# Reshaping a nanobody against a Paenibacillus transcriptional regulator

The starting design is a nanobody that sits against a largely helical face of its target, a Paenibacillus transcriptional regulator (possibly just one domain of it). Structures and effects on binding here are computed, not measured, and come from a structure predictor's assessment of each interface.

Target: MRLSQKSLEIACSILNYQNKRGMPPTVDEIRNFVGLRNRSTVYAHLKKLKEEGVVDWVSGESRTLNVLRSDFVVSEYARLLHEKRSDYIYK

Starting nanobody: DVQLVESGGGVVQPGGSLRLSCVASGYTDSISLIGWYRQAPGKEREKVAHILLGFSLSYADSAKGRFTISRDESKNTVYLQMNSLRPEDTAAYYCRAALFFDDDDYWGQGTLVTVSS

The two are predicted to dock like this:
């Protein structure tokens, strides 16, 4: 449960893509979707997510990314976005 | 970044209905959250409804049972159907989006809803 905001957003992007397209994204699709320049940055987040038991995949096979703790991922991301909204409230 | 344009506001009688539209353009594939907020005079801006990650819907208690958020993927448009409107629903209604890997919040310019007899 020691995930950075950016690692959490990588996991959320997998869920978003699956909902939209009905299949897991490739690493290149994640990179493009979240606006990163390098696949290595995406891999670093995926490795961290795997270490924390949040994501897994089949090595060497594309479109096998799986979010193992989707309820946790969704609820934590909702919480982070709520915190950003709280800052805005002081209009 | 994205641009958001709201429409559909107006003046209606209590008990009436309105449908608000929010058209998104720009990097719309990167949207992680899109939804509706409102601000009545003298009050803080508050959530009305949102769609998170394309599937998770959330409504404020004041909206449940009366308002429905929906989207049309082909038009990059998010709707707020507002039924059984009350004077306390009078507010400026704003579309909000959040994008992955972007610390900015994106807001439309707002559309005014007035519920009065």
């Amino acid at each position: 449960m020691r995930l950075s905001q950016k690692s959490l957003e990588i996991a959320c992007s997998i869920l978003n893509y699956q909902n939209k397209r009905g299949m897991p994204p490739t690493v290149d699709e994640i990179r493009n979707f979240v606006g990163l320049r390098n696949r290595s940055t995406v891999y670093a987040h995926l490795k961290k997510l795997k270490e924390e038991g949040v994501v897994d995949w089949v090595s060497g096979e594309s479109r096998t990314l799986n979010v193992l703790r989707s309820d946790f991922v969704v609820s934590e991301y909702a919480r982070l976005l709520h915190e950003k909204r709280s800052d805005y409230i002081y209009k | 970044d994205v641009q958001l344009v709201e429409s559909g506001g107006g003046v209606v009688q209590p008990g009436g209905s309105l449908r608000l539209s929010c058209v998104a353009s720009g990097y719309t594939d990167s949207i992680s959250l899109i939804g509706w907020y409102r601000q009545a005079p003298g009050k803080e801006r508050e959530k009305v409804a949102h769609i998170l990650l394309g599937f998770s819907l959330s409504y404020a208690d004041s909206a449940k049972g009366r308002f429905t958020i929906s989207r049309d993927e082909s038009k990059n448009t998010v709707y707020l159907q507002m039924n059984s409107l009350r004077p306390e629903d009078t507010a400026a209604y704003y579309c909000r989006a959040a994008l992955f890997f972007d610390d900015d919040d994106y807001w439309g310019q707002g559309t005014l809803v007035t519920v009065s007899s």

Numbering runs sequentially along each chain, without an antibody scheme. The binder's CDR1 meets target K20, F33, Y77 and L81, while CDR2 lies along target C12, N19, V74, Y77 and A78. In CDR3, binder F100 and F101 settle around target E9 and V34.

Every swap is in the binder. Each mutant is made from, and compared with, the best design so far: the baseline.

## D29E/S30N/A98S

Binder D29 forms a salt bridge with target K20 and leans on target F33, whose backbone hydrogen-bonds to binder S30. Binder A98 has no steady partner. What do three polar replacements do?

Result: The mutant comes out far behind in the prediction, with no reliable placement. The longer CDR1 side chains may fit poorly beside the target's ring.

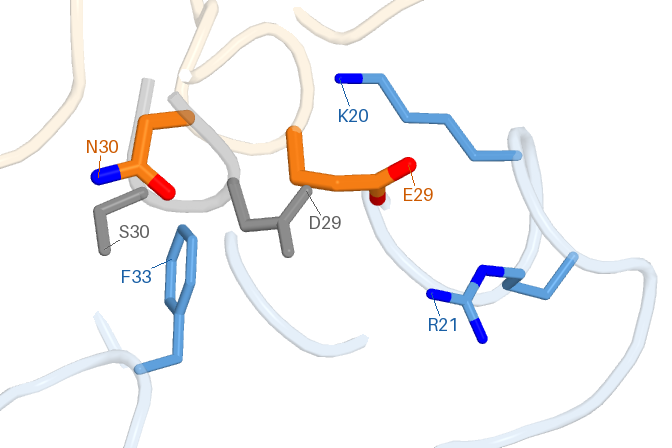
D29E/S30N near target K20, R21 and F33, with old side chains gray, new ones orange and target residues blue. Here and below, any dashes link polar atoms that lie close in one sampled model; the discussion ignores those that don't recur across predictions.

## G54F/D102A/D105Q

Binder G54 grazes target N16 and N19, binder D102 grazes target K84, and binder D105 has no lasting contact. How does adding a ring and removing two charges play out?

Result: The predicted effect is negative. Binder F54 meets target K20 and bonds through its backbone to target N16, but binder F101 trades target K6 and E9 for F33 and G35. That rearrangement may outweigh the gains.

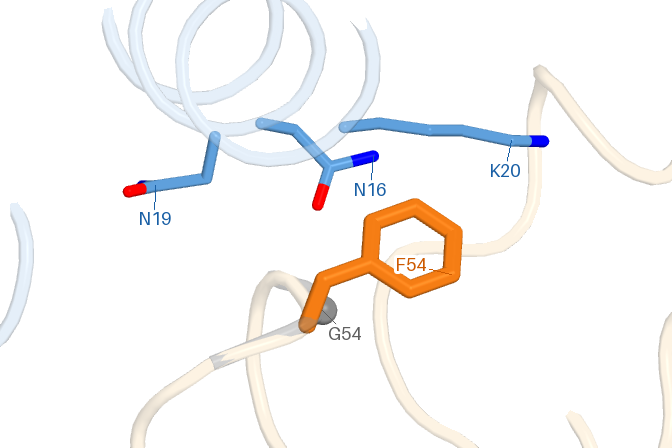
G54F beside target N16, N19 and K20.

## D29L/F101I

Binder D29 pairs with target K20 and touches target F33; binder F101 contacts target K6, E9, I10, V34 and L36. What happens with aliphatic side chains at both?

Result: The pair is predicted to strengthen binding and becomes the baseline. Binder L29 nestles among target Y17, K20, R21 and F33, and new backbone hydrogen bonds reach target N16 and K20. Binder I101 keeps only target V34. The gain plausibly comes from leucine covering rings and the greasy stems of basic residues, though neither swap is tested alone.

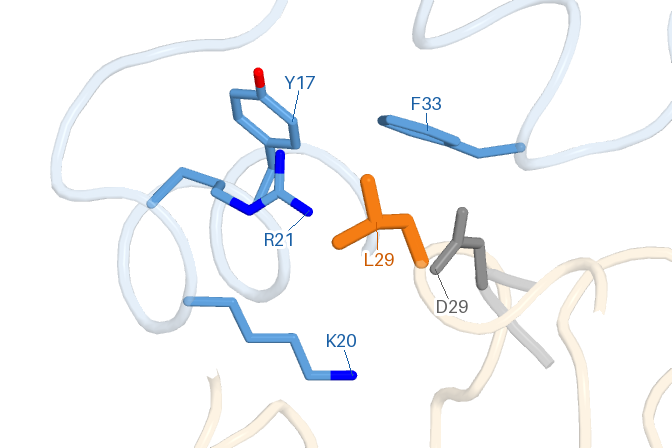
D29L among target Y17, K20, R21 and F33.

## T28D/S32V/F55Y

Binder T28 brushes target K20, binder S32 hydrogen-bonds to target Y77, and binder F55 rests on target N19 and V74. What follows when hydroxyls leave two sites and one arrives at the third?

Result: Predicted binding weakens sharply. Binder D28 and Y55 gain nothing, while V32 touches target Y77 but cannot hydrogen-bond to it. Binder L53 also loses target Y77, and binder S30 its bond to target F33, suggesting a wider loosening.

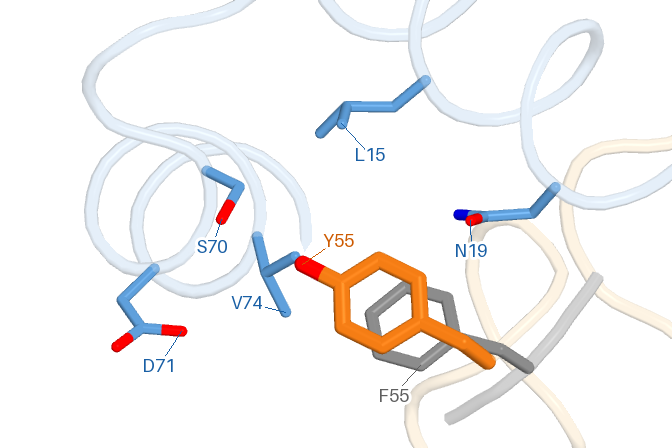
F55Y near target L15, N19 and V74.

## I31V/F100W/D105V

Binder I31 bonds through its backbone to target N16 and K20. Binder F100 sits among target E9, C12, S13, N16, V34 and Y77, and binder D105 touches target Y88 and pairs with target R85. How do two valines and a larger ring fare?

Result: They fall far behind in the prediction, without a dependable binding mode. Tryptophan may overfill the site, and valine cannot keep the salt bridge.

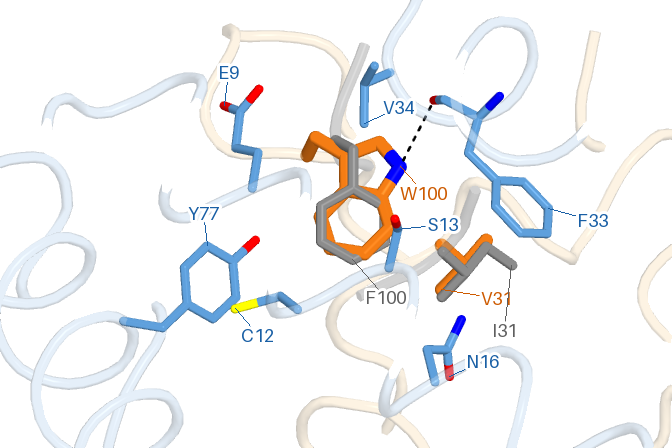
F100W and I31V with target C12, S13, N16, V34 and Y77.

## L33F/G54S/A98V

Binder L33 rests on target L81. Binder G54 skims target N16, N19 and K20, and binder A98 skims target R85. What does enlarging all three do?

Result: The predicted effect is positive, making this the baseline. Binder F33 spans target L81, Y88 and I89, and binder V98 also reaches Y88. Binder S54 hydrogen-bonds to target N16 through both backbone and side chain. Target K20 loses binder L29 and I31 but pairs with binder E73. Nonpolar cover on the target's end loop and the new bonds probably both help.

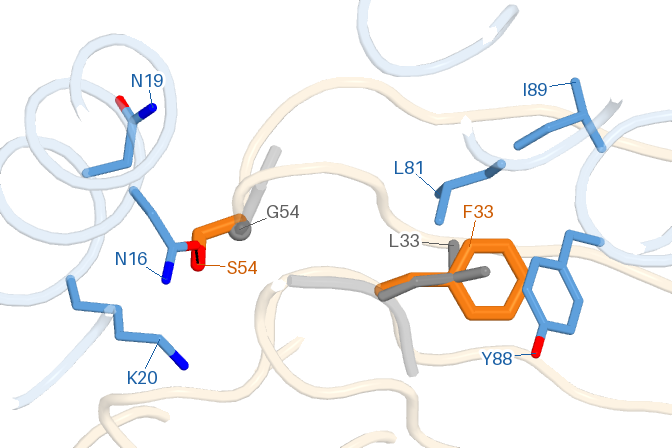
G54S and L33F with target N16, N19, L81, Y88 and I89.

## S58E/I101F

Neither binder S58 nor I101 holds a steady contact in this baseline. What comes of adding an acid and restoring the original ring?

Result: This mutant comes out behind in the prediction. Binder F101 recovers its original contacts, and E58 finds none. The pose shifts, pulling binder L29 off target R21 and F33 and breaking binder I31's bond to target N16. Those losses may outweigh the ring's contribution.

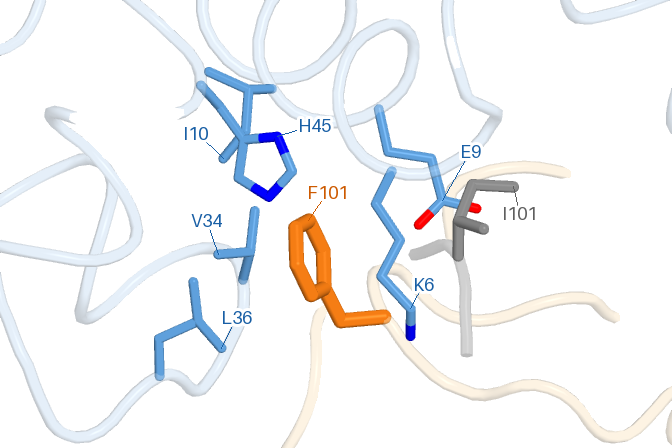
I101F near target K6, E9, I10, V34 and L36, with the old binder laid onto the new pose.

## S30R/L53V/R96E

Binder S30 grazes target N32 and F33; binder L53 lies against target C12, V74 and Y77. Binder R96 touches target Y88 and pairs with target D87, but sits near the like-charged target R85. How do two charge changes and a shorter hydrophobe fare?

Result: The predicted effect is strongly negative, and the placement is uncertain. Valine may lack leucine's reach, while glutamate could repel target D87.

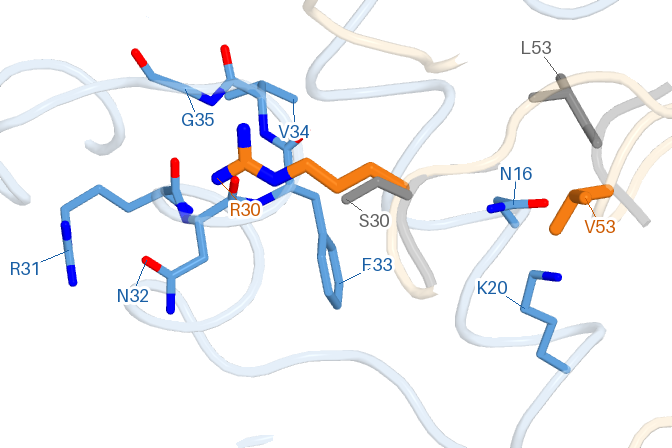
L53V and S30R overlaid on the baseline pose, with target N16, K20, N32 and F33.

## L52R/I101R/D103E

Binder L52 covers target Y77 and A78, binder I101 has no regular partner, and binder D103 just reaches target K84. What do two arginines and a longer acid bring?

Result: They are predicted to weaken binding greatly, and no trustworthy complex emerges. A charge at binder position 52 probably suits that nonpolar patch poorly.

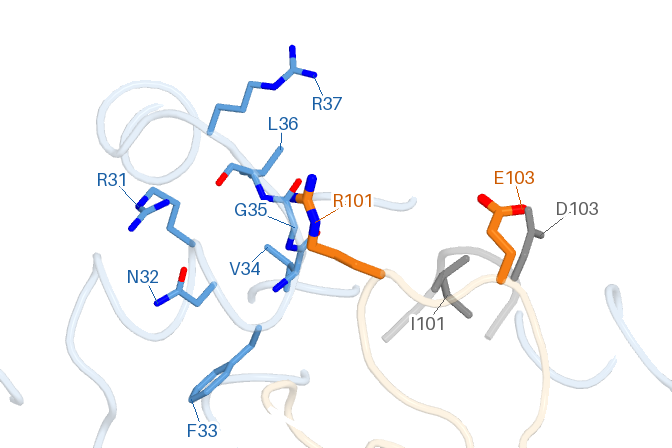
I101R and D103E overlaid on the baseline pose, near target V34, L36 and R37.

## L52A/S54G

Binder L52 contacts target Y77 and A78, while binder S54 hydrogen-bonds to target N16. What happens when both are trimmed?

Result: The mutant lands far behind in the prediction, with no settled orientation. Earlier baselines dock with glycine at binder position 54, so losing leucine's nonpolar cover is the likelier cause.

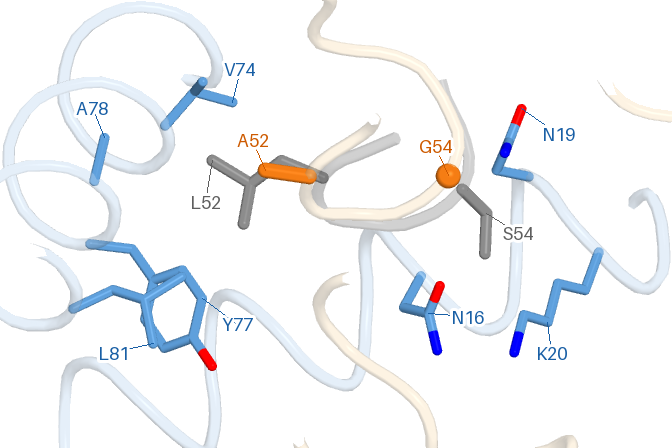
L52A and S54G with target N16, N19, Y77 and A78.

## I31Y/R96F

Binder I31 bonds through its backbone to target N16, and binder R96 engages target D87 and Y88. How does the interface respond to rings at both positions?

Result: Predicted binding drops steeply, and the docking is unreliable. Phenylalanine cannot form arginine's salt bridge, and tyrosine might distort CDR1.

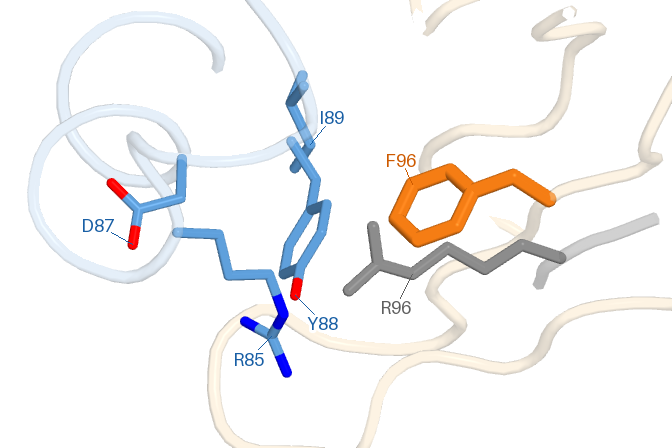
R96F beside target R85, D87, Y88 and I89.

## L29N/S30Y/F33G

Binder L29 leans on target R21 and F33, and binder S30 skims target N32 and F33. The binder's own F33 covers target L81, Y88 and I89. What does redistributing CDR1's bulk do?

Result: The predicted effect is heavily negative, with no credible pose. Asparagine and glycine strip nonpolar surface from two separate patches, a likely explanation.

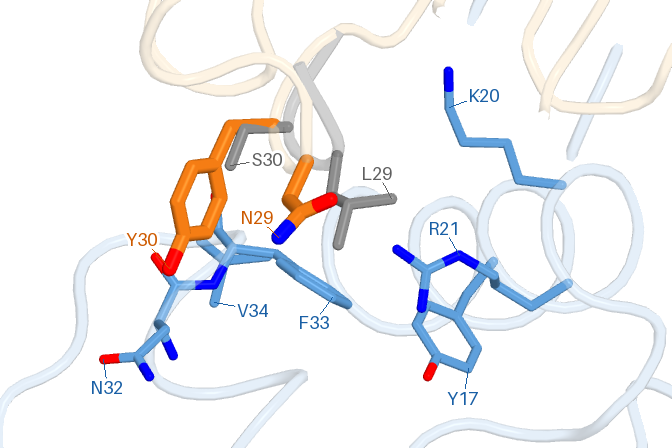
L29N and S30Y overlaid on the baseline pose, with target Y17, R21, N32 and F33.

## L53I/S54Y

Binder L53 fits against target C12, V74 and Y77, next to binder S54's bonds with target N16. What changes with an isomer and a large ring?

Result: This pair comes out far behind in the prediction, its position unresolved. Isoleucine branches closer to the backbone and may fit differently, while tyrosine probably cannot reproduce serine's short-range bond.

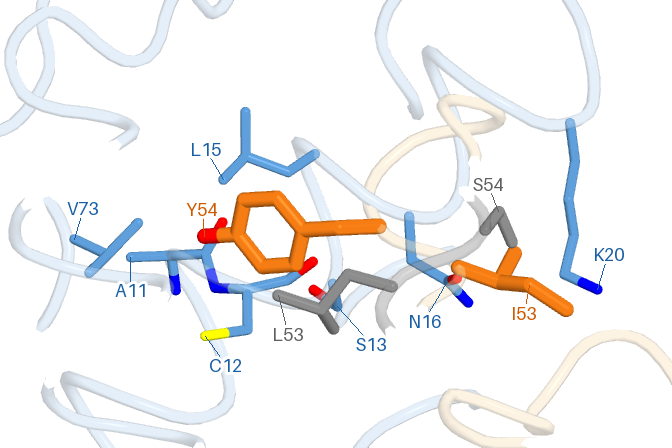
S54Y and L53I overlaid on the baseline pose, near target C12, L15, N16 and K20.

## L53M/S54D/F55Q

Binder L53, S54 and F55 together line target C12, N16, N19, V74 and Y77. How does a more flexible, more polar stretch perform?

Result: It is predicted to weaken binding severely, and no clear docking appears. Losing the shaped nonpolar surfaces around target V74 may be responsible.

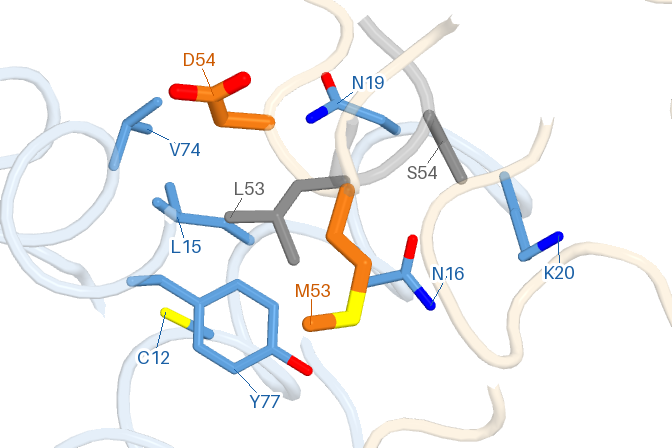
L53M and S54D overlaid on the baseline pose, with target C12, N16, K20, V74 and Y77.

## S56T/I101M

Binder S56 only brushes target V74, and binder I101 lacks a steady contact. What do an extra methyl and a longer chain do?

Result: The prediction puts this mutant far behind. Binder M101 reaches target K6, E9 and V34, but the pose shifts: binder F33 leaves target Y88, and binder S54 loses its backbone bond to target N16. These changes only partly explain so large a drop.

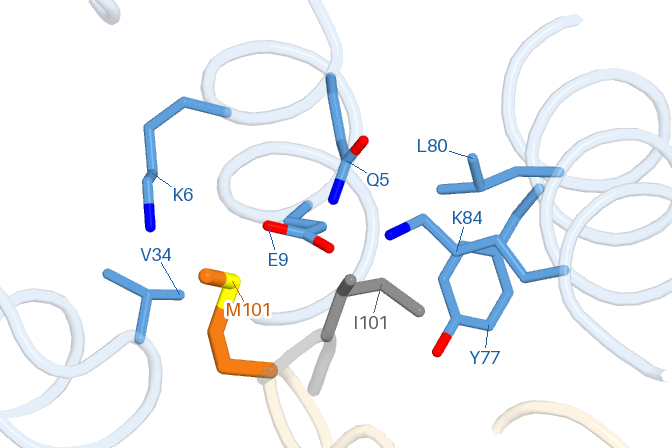
I101M near target K6, E9 and V34.

## S56L/L99T/I101F

Binder S56 grazes target V74, while binder L99 and I101 have no consistent partners. How does the original ring fare in this company?

Result: The mutant comes out ahead in the prediction and becomes the baseline. Binder F101 regains target K6, E9, I10, V34 and L36, including a backbone bond to E9. Binder L29 adds target Y17, and binder D102 bonds to target R85, although binder F33 loses target Y88 and binder R96 its salt bridge.

Binder L56 and T99 contact little or nothing. Since I101F fell behind alongside S58E, its value seems to depend on the accompanying swaps, perhaps on whether CDR1 stays seated.

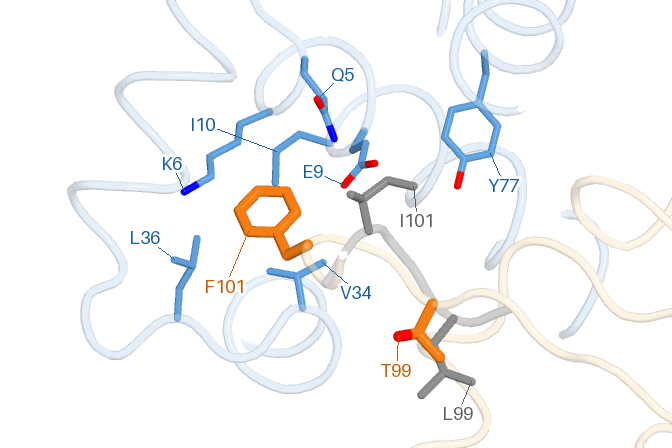
I101F and L99T with target K6, E9, I10, V34 and L36.

## S30L/S54D/F55Y

Binder S30 touches target F33, binder S54 bonds to target N16, and binder F55 rests on target N19 and V74. What do a hydrophobe, an acid and a hydroxyl contribute?

Result: The predicted effect is strongly negative. Binder L30 keeps target F33, and binder D54 gains a salt bridge with target K20, but the N16 bonds from that position vanish. Binder Y55 makes only glancing contact, and binder L29 leaves target Y17 and F33. The new ion pair apparently cannot repay these losses.

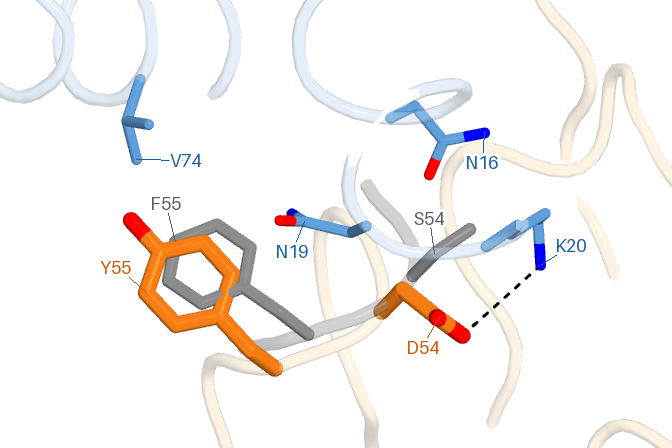
S54D and F55Y with target N16, N19, K20 and V74.

## What this target wants from a binder

The best design overall carries D29L/L33F/G54S/S56L/A98V/L99T, with F101 restored. It comes out far ahead of the start in the prediction, with a confidently modelled interface.

Final nanobody: DVQLVESGGGVVQPGGSLRLSCVASGYTLSISFIGWYRQAPGKEREKVAHILLSFLLSYADSAKGRFTISRDESKNTVYLQMNSLRPEDTAAYYCRAVTFFDDDDYWGQGTLVTVSS

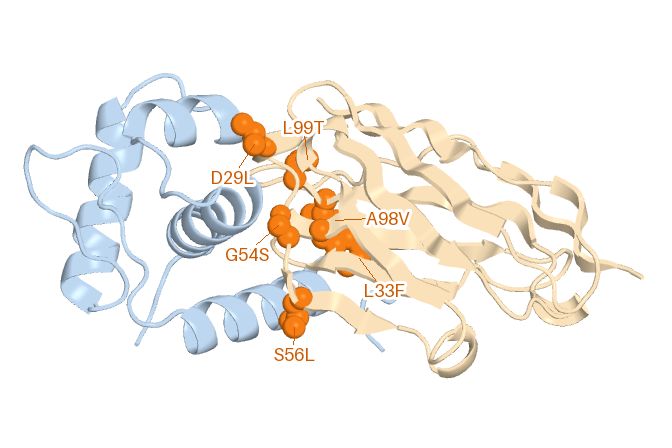
The final complex, with the target pale blue, the binder pale orange and side chains that differ from the start as orange spheres.

Because swaps always come in groups, each preference is an inference. In the binder's CDR1, the predictions favor leucine at 29 against target Y17, R21 and F33, a small serine at 30, serine at 32 bonding to target Y77, and phenylalanine at 33 over target L81 and I89.

In CDR2, they favor leucines at 52 and 53 around target Y77, serine at 54 bonding to target N16, and phenylalanine at 55 on target N19 and V74.

In CDR3, they favor phenylalanine at 100 between target C12, V34 and Y77, with valine at 98 and aspartate at 105 beside target R85. Phenylalanine at 101 covers target I10, V34 and L36, though its benefit depends on context.

The predictions argue against enlarging binder positions 30 or 100, replacing 31, 52, 53, 55 or 96 with the residues tried, and putting a ring or acid at 54. Overall, they favor fitted nonpolar contacts and well-placed hydrogen bonds over added charge.